Editing a nanobody against a DUF4279 domain-containing protein

The target was a DUF4279 domain-containing protein: MSNNNLATLVITSSVLTTQDITNYLKINPNRSHEKGTPLNPRIPDKNIRDESSWMLRSKLNQENSLEEKINELLDIVQSNLDLFREIEKYIDVEIYCSLFLREKSSTFYLSSKTLAKISAIPIDIIVAIYPYDESEQN

The starting nanobody, numbered sequentially along its chain, was: QVQLQESGGGLVQAGGSLRLSCVASGRDLDDGLVVWFRQAPGKERKFVAAIYESVEVDAESVKGRFTISRDNAKNTVHLQMNSLKPEDTAVYYCHSFDFRESESYWGKGTQVTVSS

This is the structural model for those sequences.
């Protein structure tokens, strides 16, 4: 079913730079921020980042479920599992999801196979849920 | 501290256009998901459009009529609303979620009224 849901792999570190993460994975992030830079560049001396953030969005499209998008990102971790285990104490790994409801109710499904990939290293799953728009007519 | 402020609402005739703006202070919006919601009188707040990085997402009710965009130089997200209908009448809210801090930020809203 077509959907607007988003999934992003986020790796943060107070020790490793985003260039370090890129070099290890051989994957360029969609967006990155370095430790020591301001959250708002217009106020350069305030709210300084205490961690670097490396963010990669799922490349899958509207025809793929949220779980498929999550699995695409988890497969990056699975393909580099020895690396992630070696650097585990220097990073936090999250998958940030946005679930845009297309009906008054919906089901979000994570299979046992998907959960096994999540448990291979410490990975947090964060799901933000956005309400259905009821403006439909006959 | 992060503050969001919407502007650009008003009264417009059906078929007309408006451009809403959401300006942030205290945080750069260019990394985060920014969502426009609307709330009609007596109704719950509903998703309209979202932008994350360069990816744009629209609710079915506004497809082909509304366009969300980002102006990083001004720390602003816009909602261009074309072919407006009376059903689009609502207060429009800008929302930003900071996934690193697990913090949600809302503007105070801007009224859009579409007359038939």
């Amino acid at each position: 079913m077509s959907n607007n849901n988003l999934a992003t792999l986020v790796i943060t570190s107070s020790v490793l730079t985003t260039q370090d993460i890129t070099n290890y994975l051989k994957i360029n992030p969609n967006r990155s921020h370095e430790k020591g830079t301001p959250l708002n560049p217009r106020i350069p001396d305030k709210n300084i980042r205490d961690e670097s953030s490396w963010m990669l969005r799922s490349k899958l499209n509207q025809e793929n479920s949220l779980e498929e998008k999550i699995n695409e990102l988890l497969d990056i971790v699975q393909s580099n599992l020895d690396l992630f285990r070696e650097i585990e104490k220097y990073i936090d790994v999250e998958i940030y999801c946005s679930l845009f409801l297309r009906e008054k109710s919906s089901t979000f499904y994570l299979s046992s196979k998907t959960l096994a990939k999540i448990s291979a290293i410490p990975i947090d799953i964060i799901v933000a849920i956005y309400p259905y728009d009821e403006s439909e007519q006959n | 501290q992060v503050q969001l402020q919407e502007s650009g609402g008003g009264l417009v005739q059906a078929g007309g256009s408006l451009r809403l703006s959401c300006v942030a202070s205290g945080r750069d919006l260019d990394d985060g998901l920014v969502v426009w919601f609307r709330q009609a009188p007596g109704k719950e707040r509903k998703f309209v459009a979202a932008i994350y990085e360069s990816v744009e997402v629209d609710a079915e009710s506004v497809k082909g009529r509304f366009t969300i965009s980002r102006d990083n130089a001004k720390n602003t997200v816009h909602l261009q609303m074309n072919s407006l209908k009376p059903e689009d009448t609502a207060v429009y809210y800008c929302h930003s979620f900071d996934f690193r801090e697990s913090e949600s930020y809302w503007g105070k809203g801007t009224q859009v009224t579409v007359s038939s």

All structures and changes in binding described here were computed, and none was measured in the lab.

We began with V57Y, in CDR2, and predicted affinity decreased relative to the parent, meaning the best design so far. The binder's Val57 had rested against the target's Asn4 and Phe100. With tyrosine, the nanobody could not be placed reliably, so perhaps the larger ring was hard to accommodate in this particular sequence. The edit was dropped.

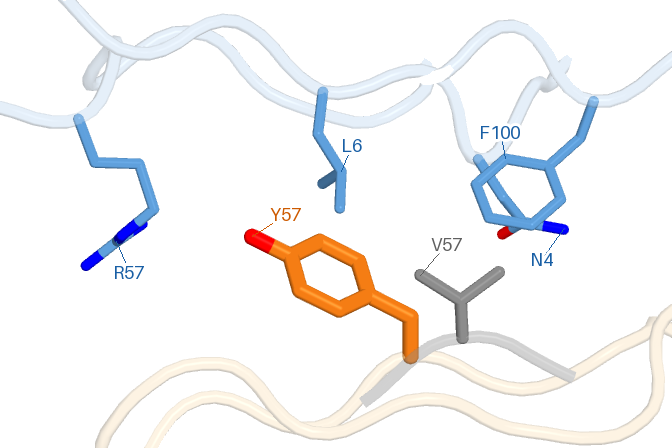
V57Y near target Asn4, Leu6 and Phe100, with the old side chain gray, the new one orange and target residues blue. In every panel, a dashed line is a polar contact in that particular model; the discussion ignores those that don't recur across predictions.

In round two's variant, E53I with S54T, the modelled interaction was weakened. The binder's Glu53 had touched target Arg31 and formed a salt bridge with target Arg57, while Ser54 had no steady partner. No dependable pose emerged. Removing an acid beside these arginines was a plausible cause, though the edits were not separated, and neither was kept.

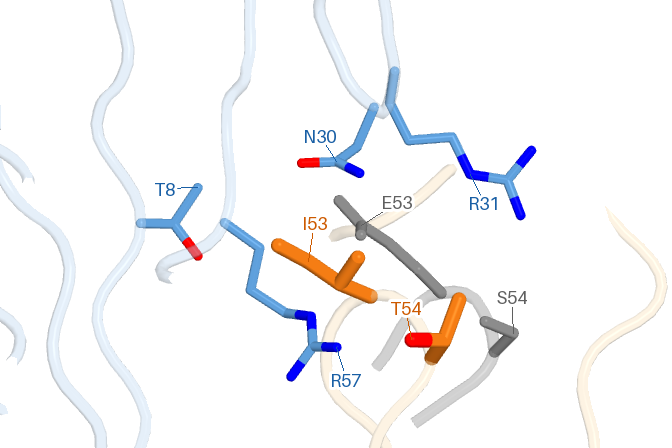
E53I and S54T beside target Asn30, Arg31 and Arg57.

Now, when it came to Y52V, predicted binding got worse. The binder's Tyr52 had lain against the target's Leu6 and Arg57 and hydrogen-bonded to its Thr8. Valine has neither the reach nor the hydroxyl for that job, a likely explanation, although the variant's placement was uncertain. Tyrosine stayed.

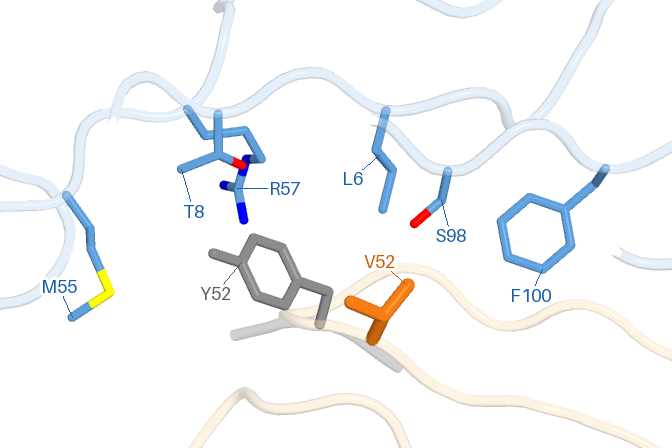
Y52V among target Leu6, Thr8, Met55 and Arg57.

Round four paired S54D with S102H, and the result was a predicted affinity gain. Neither serine had held a steady contact. Now Asp54 in CDR2 formed a salt bridge with target Arg57, and His102 in CDR3 leaned on target Ile126. The nanobody also shifted, its Asp28 trading a backbone hydrogen bond with target Leu39 for a salt bridge with target Arg49. Either edit could have helped, and both entered the parent.

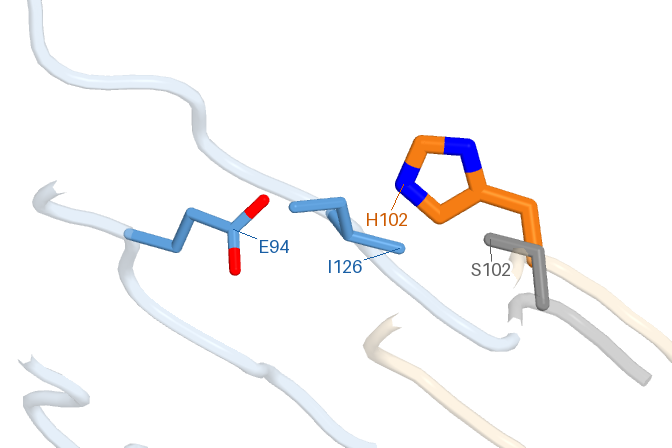
S102H with target Glu94 and Ile126.

Put simply, E53R in round five was predicted to make the binder stick far less tightly. The parent's Glu53 had been paired with target Arg57, and reversing its charge left no trustworthy pose, probably because like charges repelled. Together with round two, this argued for an acid here, and glutamate remained.

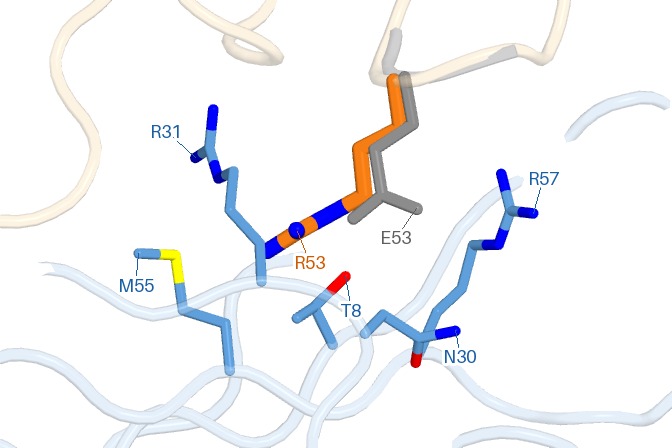
E53R laid onto the parent's pose, near target Arg31 and Arg57.

As a variant of the parent, F99S was a weaker predicted binder, and it was set aside. Phe99 in CDR3 had spread across the target's Tyr96, Cys97, Ile126 and Ala128. Serine reached only Tyr96, and the nanobody moved. A small polar side chain presumably covered this largely hydrophobic surface poorly.

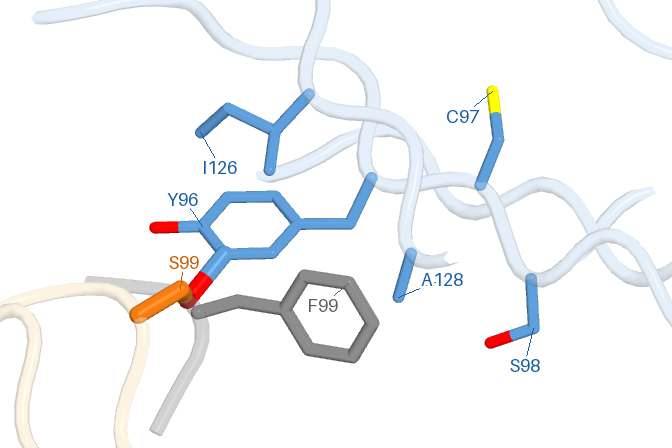
F99S against target Tyr96, Cys97, Ile126 and Ala128.

Following D28R and H95N in round seven, computed affinity fell sharply. The binder's Asp28 had touched target Leu39 and paired with target Arg49, while its His95 had met target Tyr130. The variant found no convincing placement. Charge repulsion, loss of the histidine ring, or both could have been responsible, and both edits were discarded.

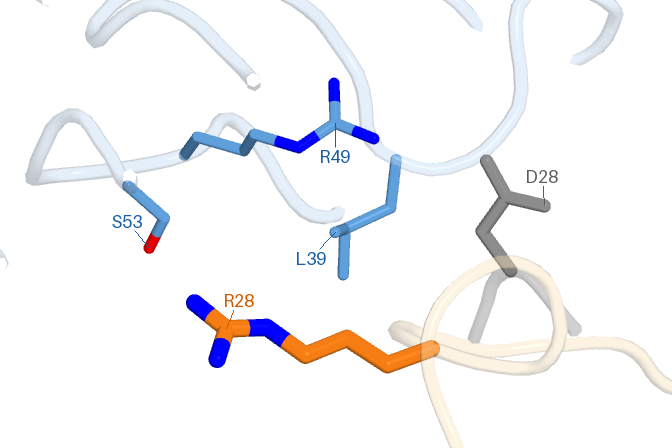
D28R laid onto the parent's pose, near target Leu39 and Arg49.

In the variant with L33V and F97L, the predicted interaction was preserved. The binder's Val33 still met target Tyr130, as leucine had. Its Leu97 only grazed target Ala128 and Tyr130, where phenylalanine had covered Ile126 and Ala128. New polar contacts, including one from binder His102 to target Glu94, may have compensated. With no clear gain, the parent stood.

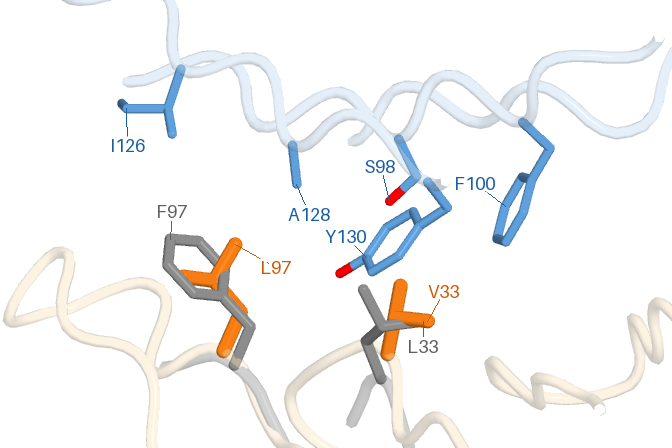
L33V and F97L near target Ile126, Ala128 and Tyr130.

As for D28V in round nine, modelled binding stayed about where it was. The salt bridge to target Arg49 disappeared, and in a shifted pose the binder's Val28 made a main-chain hydrogen bond with target Leu39. That bridge therefore seemed dispensable, at least when the loop could settle another way. The edit was not carried forward.

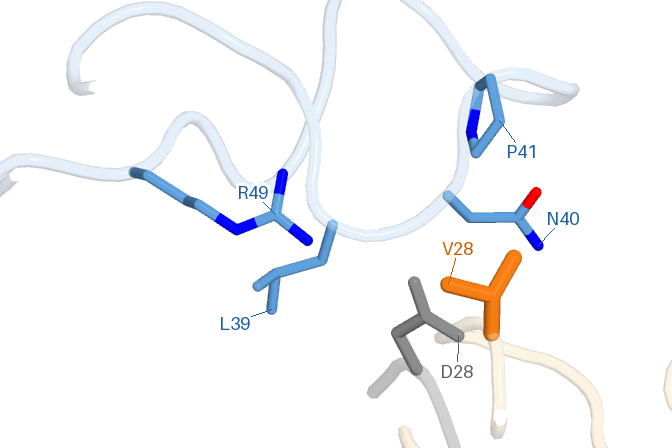
D28V beside target Leu39, Pro41 and Arg49.

Round ten combined D28E with D54G, for a predicted affinity loss. As the pose moved, the binder's Glu28 gave up target Arg49, bonded to the backbone of target Leu39 and touched the nearby Pro41. Its Gly54 had no side chain to pair with target Arg57. Since position 28 had just tolerated valine, the missing acid at 54 was the likelier cause, though unproven. Neither edit survived.

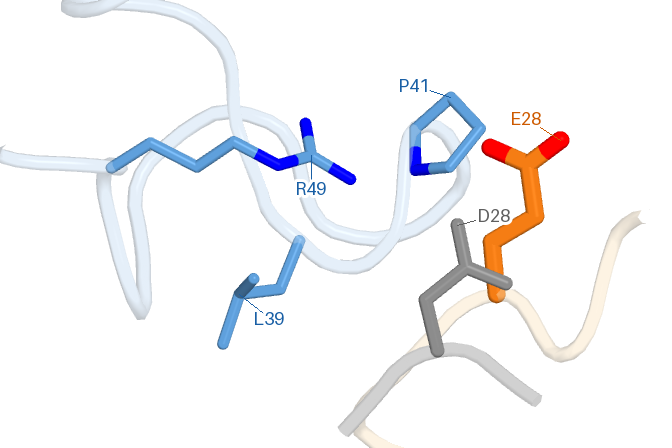
D28E with target Leu39, Pro41 and Arg49.

In plain terms, A50D was expected to make the nanobody hold on much less tightly. Its Ala50 had sat against target Phe100, and with aspartate no reliable complex was obtained. Burying a charge against an aromatic ring means shedding water with little in return, which may explain the result. Alanine stayed.

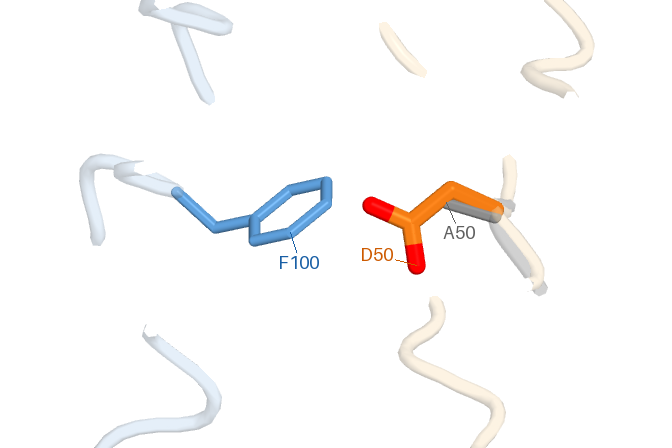
A50D laid onto the parent's pose, next to target Phe100.

Round twelve's variant, D54E with V57Y, was a stronger predicted binder and became the parent. The binder's Glu54 only brushed target Arg57, where aspartate had made a salt bridge, but its Val55 now reached that arginine. Its Tyr57 kept valine's contacts with target Asn4 and Phe100 and added Leu6. Recall that V57Y alone had lost in round one. Positions 54 and 102 now differed, so the value of tyrosine apparently depended on the surrounding sequence, and we could not credit either edit alone.

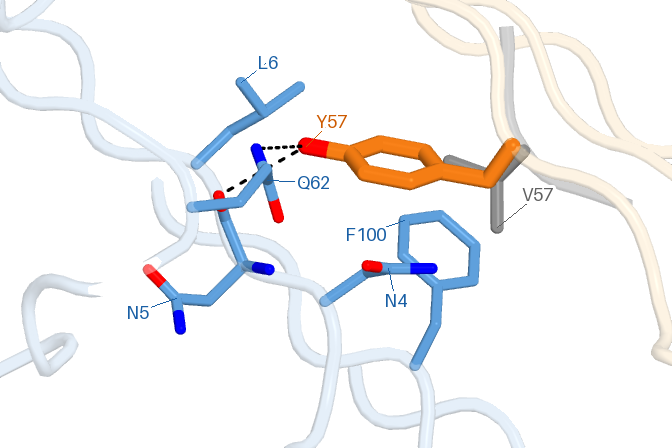
V57Y among target Asn4, Leu6 and Phe100.

After V55L, predicted affinity decreased against this new parent. The binder's Val55 had touched both Leu6 and Arg57 of the target, whereas leucine kept only Arg57. Farther away, binder His95 lost a hydrogen bond to target Tyr130, though other contacts formed. The longer side chain may have fitted less neatly, and valine was retained.

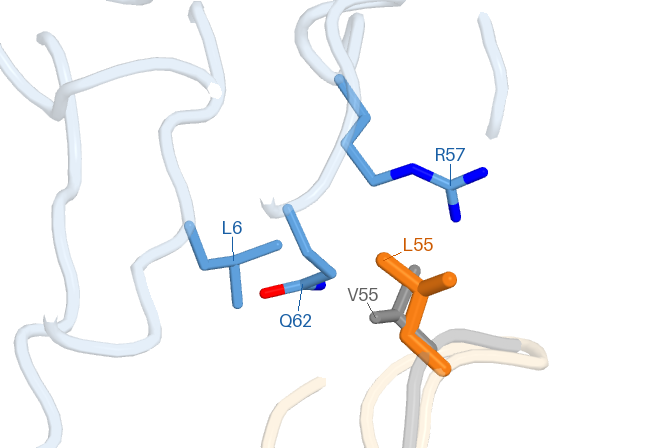
V55L near target Leu6, Arg57 and Gln62.

In the R100P variant of round fourteen, the modelled interaction was strengthened. Arg100 in CDR3 had formed salt bridges with the target's Glu51, Asp92 and Glu94. Proline gave those up and settled against target Ser53 and Met55 as the pose shifted. Exposed salt bridges often contribute little net energy, and a stiffer loop with close packing may have been worth more. Proline was carried forward.

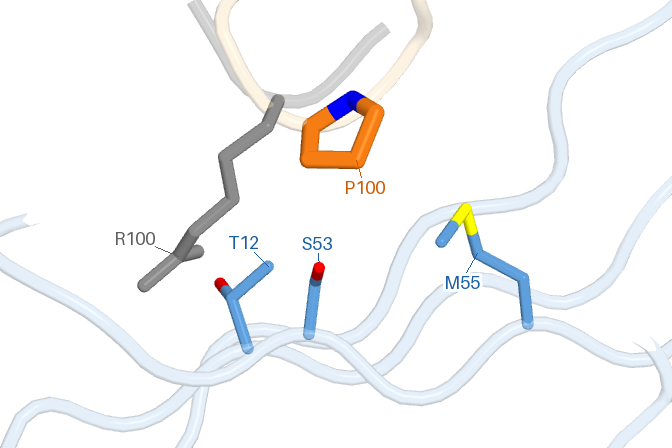
R100P near target Thr12, Ser53 and Met55, with the earlier binder laid onto the new pose.

When it came to L33K with F99W, predicted binding got much worse. The binder's Leu33 had only skimmed the target, whereas Lys33 hydrogen-bonded to target Tyr96, Ser98 and Tyr130. Binder Trp99 stayed on target Tyr96 and reached Met55, but lost phenylalanine's contacts with Thr8 and Val10 and its backbone hydrogen bond to Tyr96. A partly buried charge or an oversized ring may have outweighed the new bonds. Both edits were dropped.

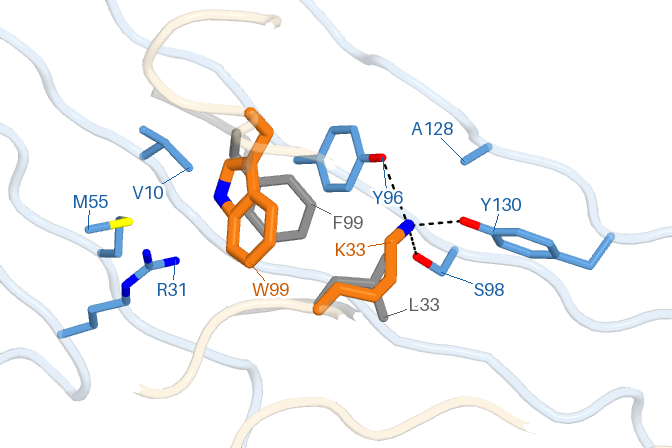
L33K and F99W among target Met55, Tyr96, Ser98 and Tyr130.

Round sixteen, A50P with F97Y, gave a large predicted affinity loss and left the parent unchanged. The local contacts hardly explained it, since binder Pro50 still met target Phe100 and binder Tyr97 still met target Tyr96. Elsewhere, the binder's Glu54 lost the salt bridge it had by then formed with target Arg57, and its Tyr57 left target Phe100. Proline may have distorted CDR2, but the added hydroxyl at 97 could not be ruled out.

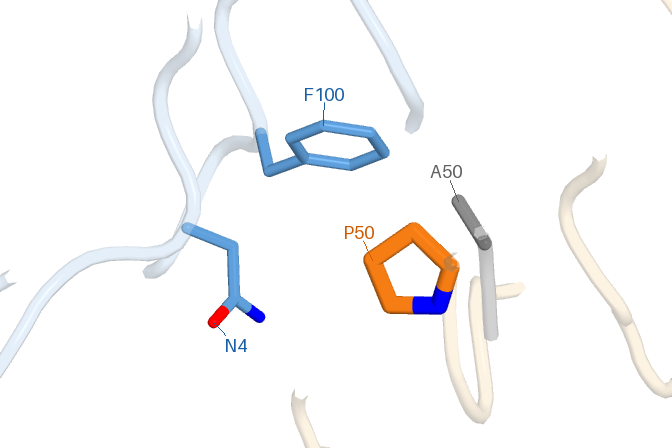
A50P beside target Asn4 and Phe100.

Simply put, G32A with Y52F made the binder stick far less tightly in the prediction, and neither edit was kept. Its Gly32 had lightly touched target Arg31, while alanine had no steady partner. Its Phe52 kept target Leu6 and Arg57 but lost Arg31, and its Asp30 lost a hydrogen bond to target His33. These modest changes did not fully account for the drop, although glycine's flexibility or tyrosine's hydroxyl may have mattered.

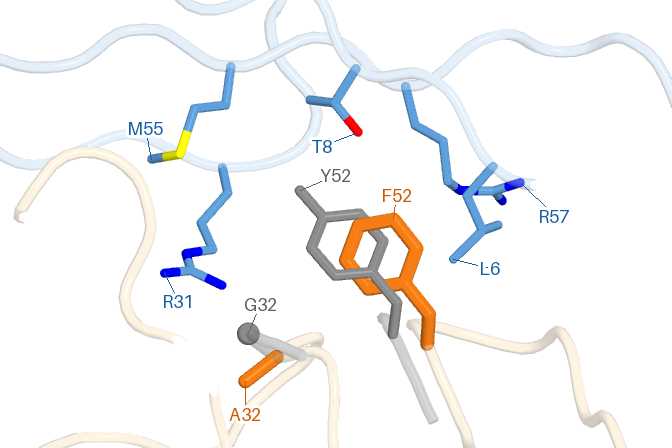
G32A and Y52F near target Leu6, Arg31 and Arg57.

As a variant of the parent, E101R was a stronger predicted binder, and it was kept. Glu101 in CDR3 had formed a salt bridge with target Arg49, whereas arginine lay against target Leu39. Its neighbours also gained contacts, Pro100 with target Val10 and His102 with target Glu94. The benefit may have come from better seating of the whole loop.

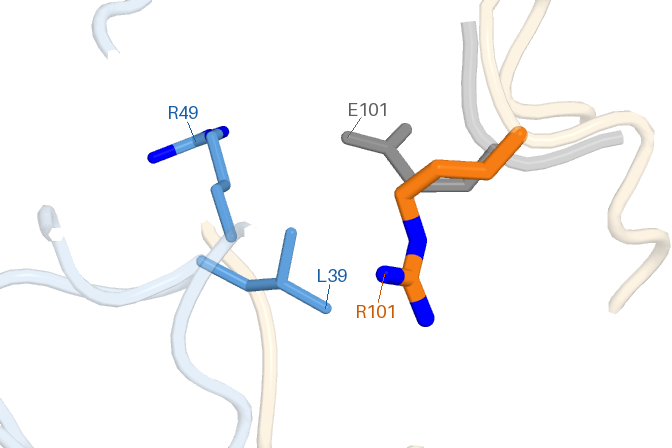
E101R with target Leu39 and Arg49.

That variant was the best design overall, with far better predicted binding than the start. It carried S54E, V57Y, R100P, E101R and S102H: QVQLQESGGGLVQAGGSLRLSCVASGRDLDDGLVVWFRQAPGKERKFVAAIYEEVEYDAESVKGRFTISRDNAKNTVHLQMNSLKPEDTAVYYCHSFDFPRHESYWGKGTQVTVSS

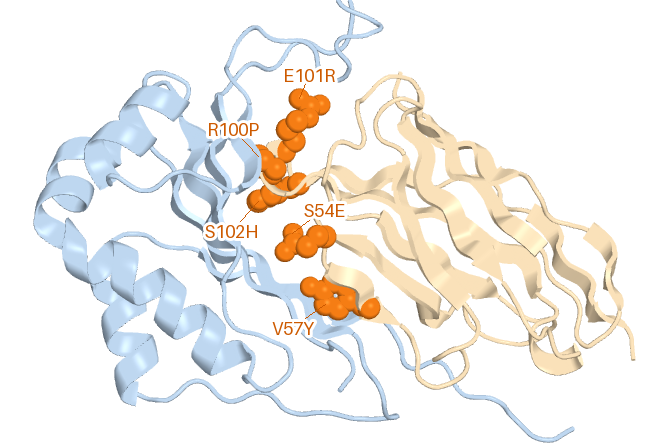
The whole final complex, with the target pale blue, the binder pale orange and side chains that differ from the start as orange spheres.

So what did this target want from a binder? The predictions favored acids at binder positions 53 and 54, facing target Arg57, with Tyr52 alongside them against target Leu6, Arg31 and Arg57. Around the target's Phe100 and Leu6, they favored uncharged side chains of suitable size: alanine at 50, valine at 55, and tyrosine at 57, the last only in a design that also had Glu54 and His102. The nanobody's framework residues Phe37 and Phe47 covered target Tyr130, though they were never edited.

In CDR3, the predictions favored close packing, even at the expense of salt bridges. That meant Phe97 and Phe99 on target Tyr96, proline at 100 against target Val10 and Met55, arginine at 101 along target Leu39, and histidine at 102 by target Glu94. Binder position 28 accepted valine, and positions 33 and 97 together accepted smaller hydrophobic residues.

The clearest things to avoid in the binder were a positive charge at 53, an acid at 50, small side chains at 52 or 99, and leucine at 55. Lysine at 33, proline at 50, phenylalanine at 52 and tryptophan at 99 were also suspect, but each fared poorly in the predictions only as half of a pair.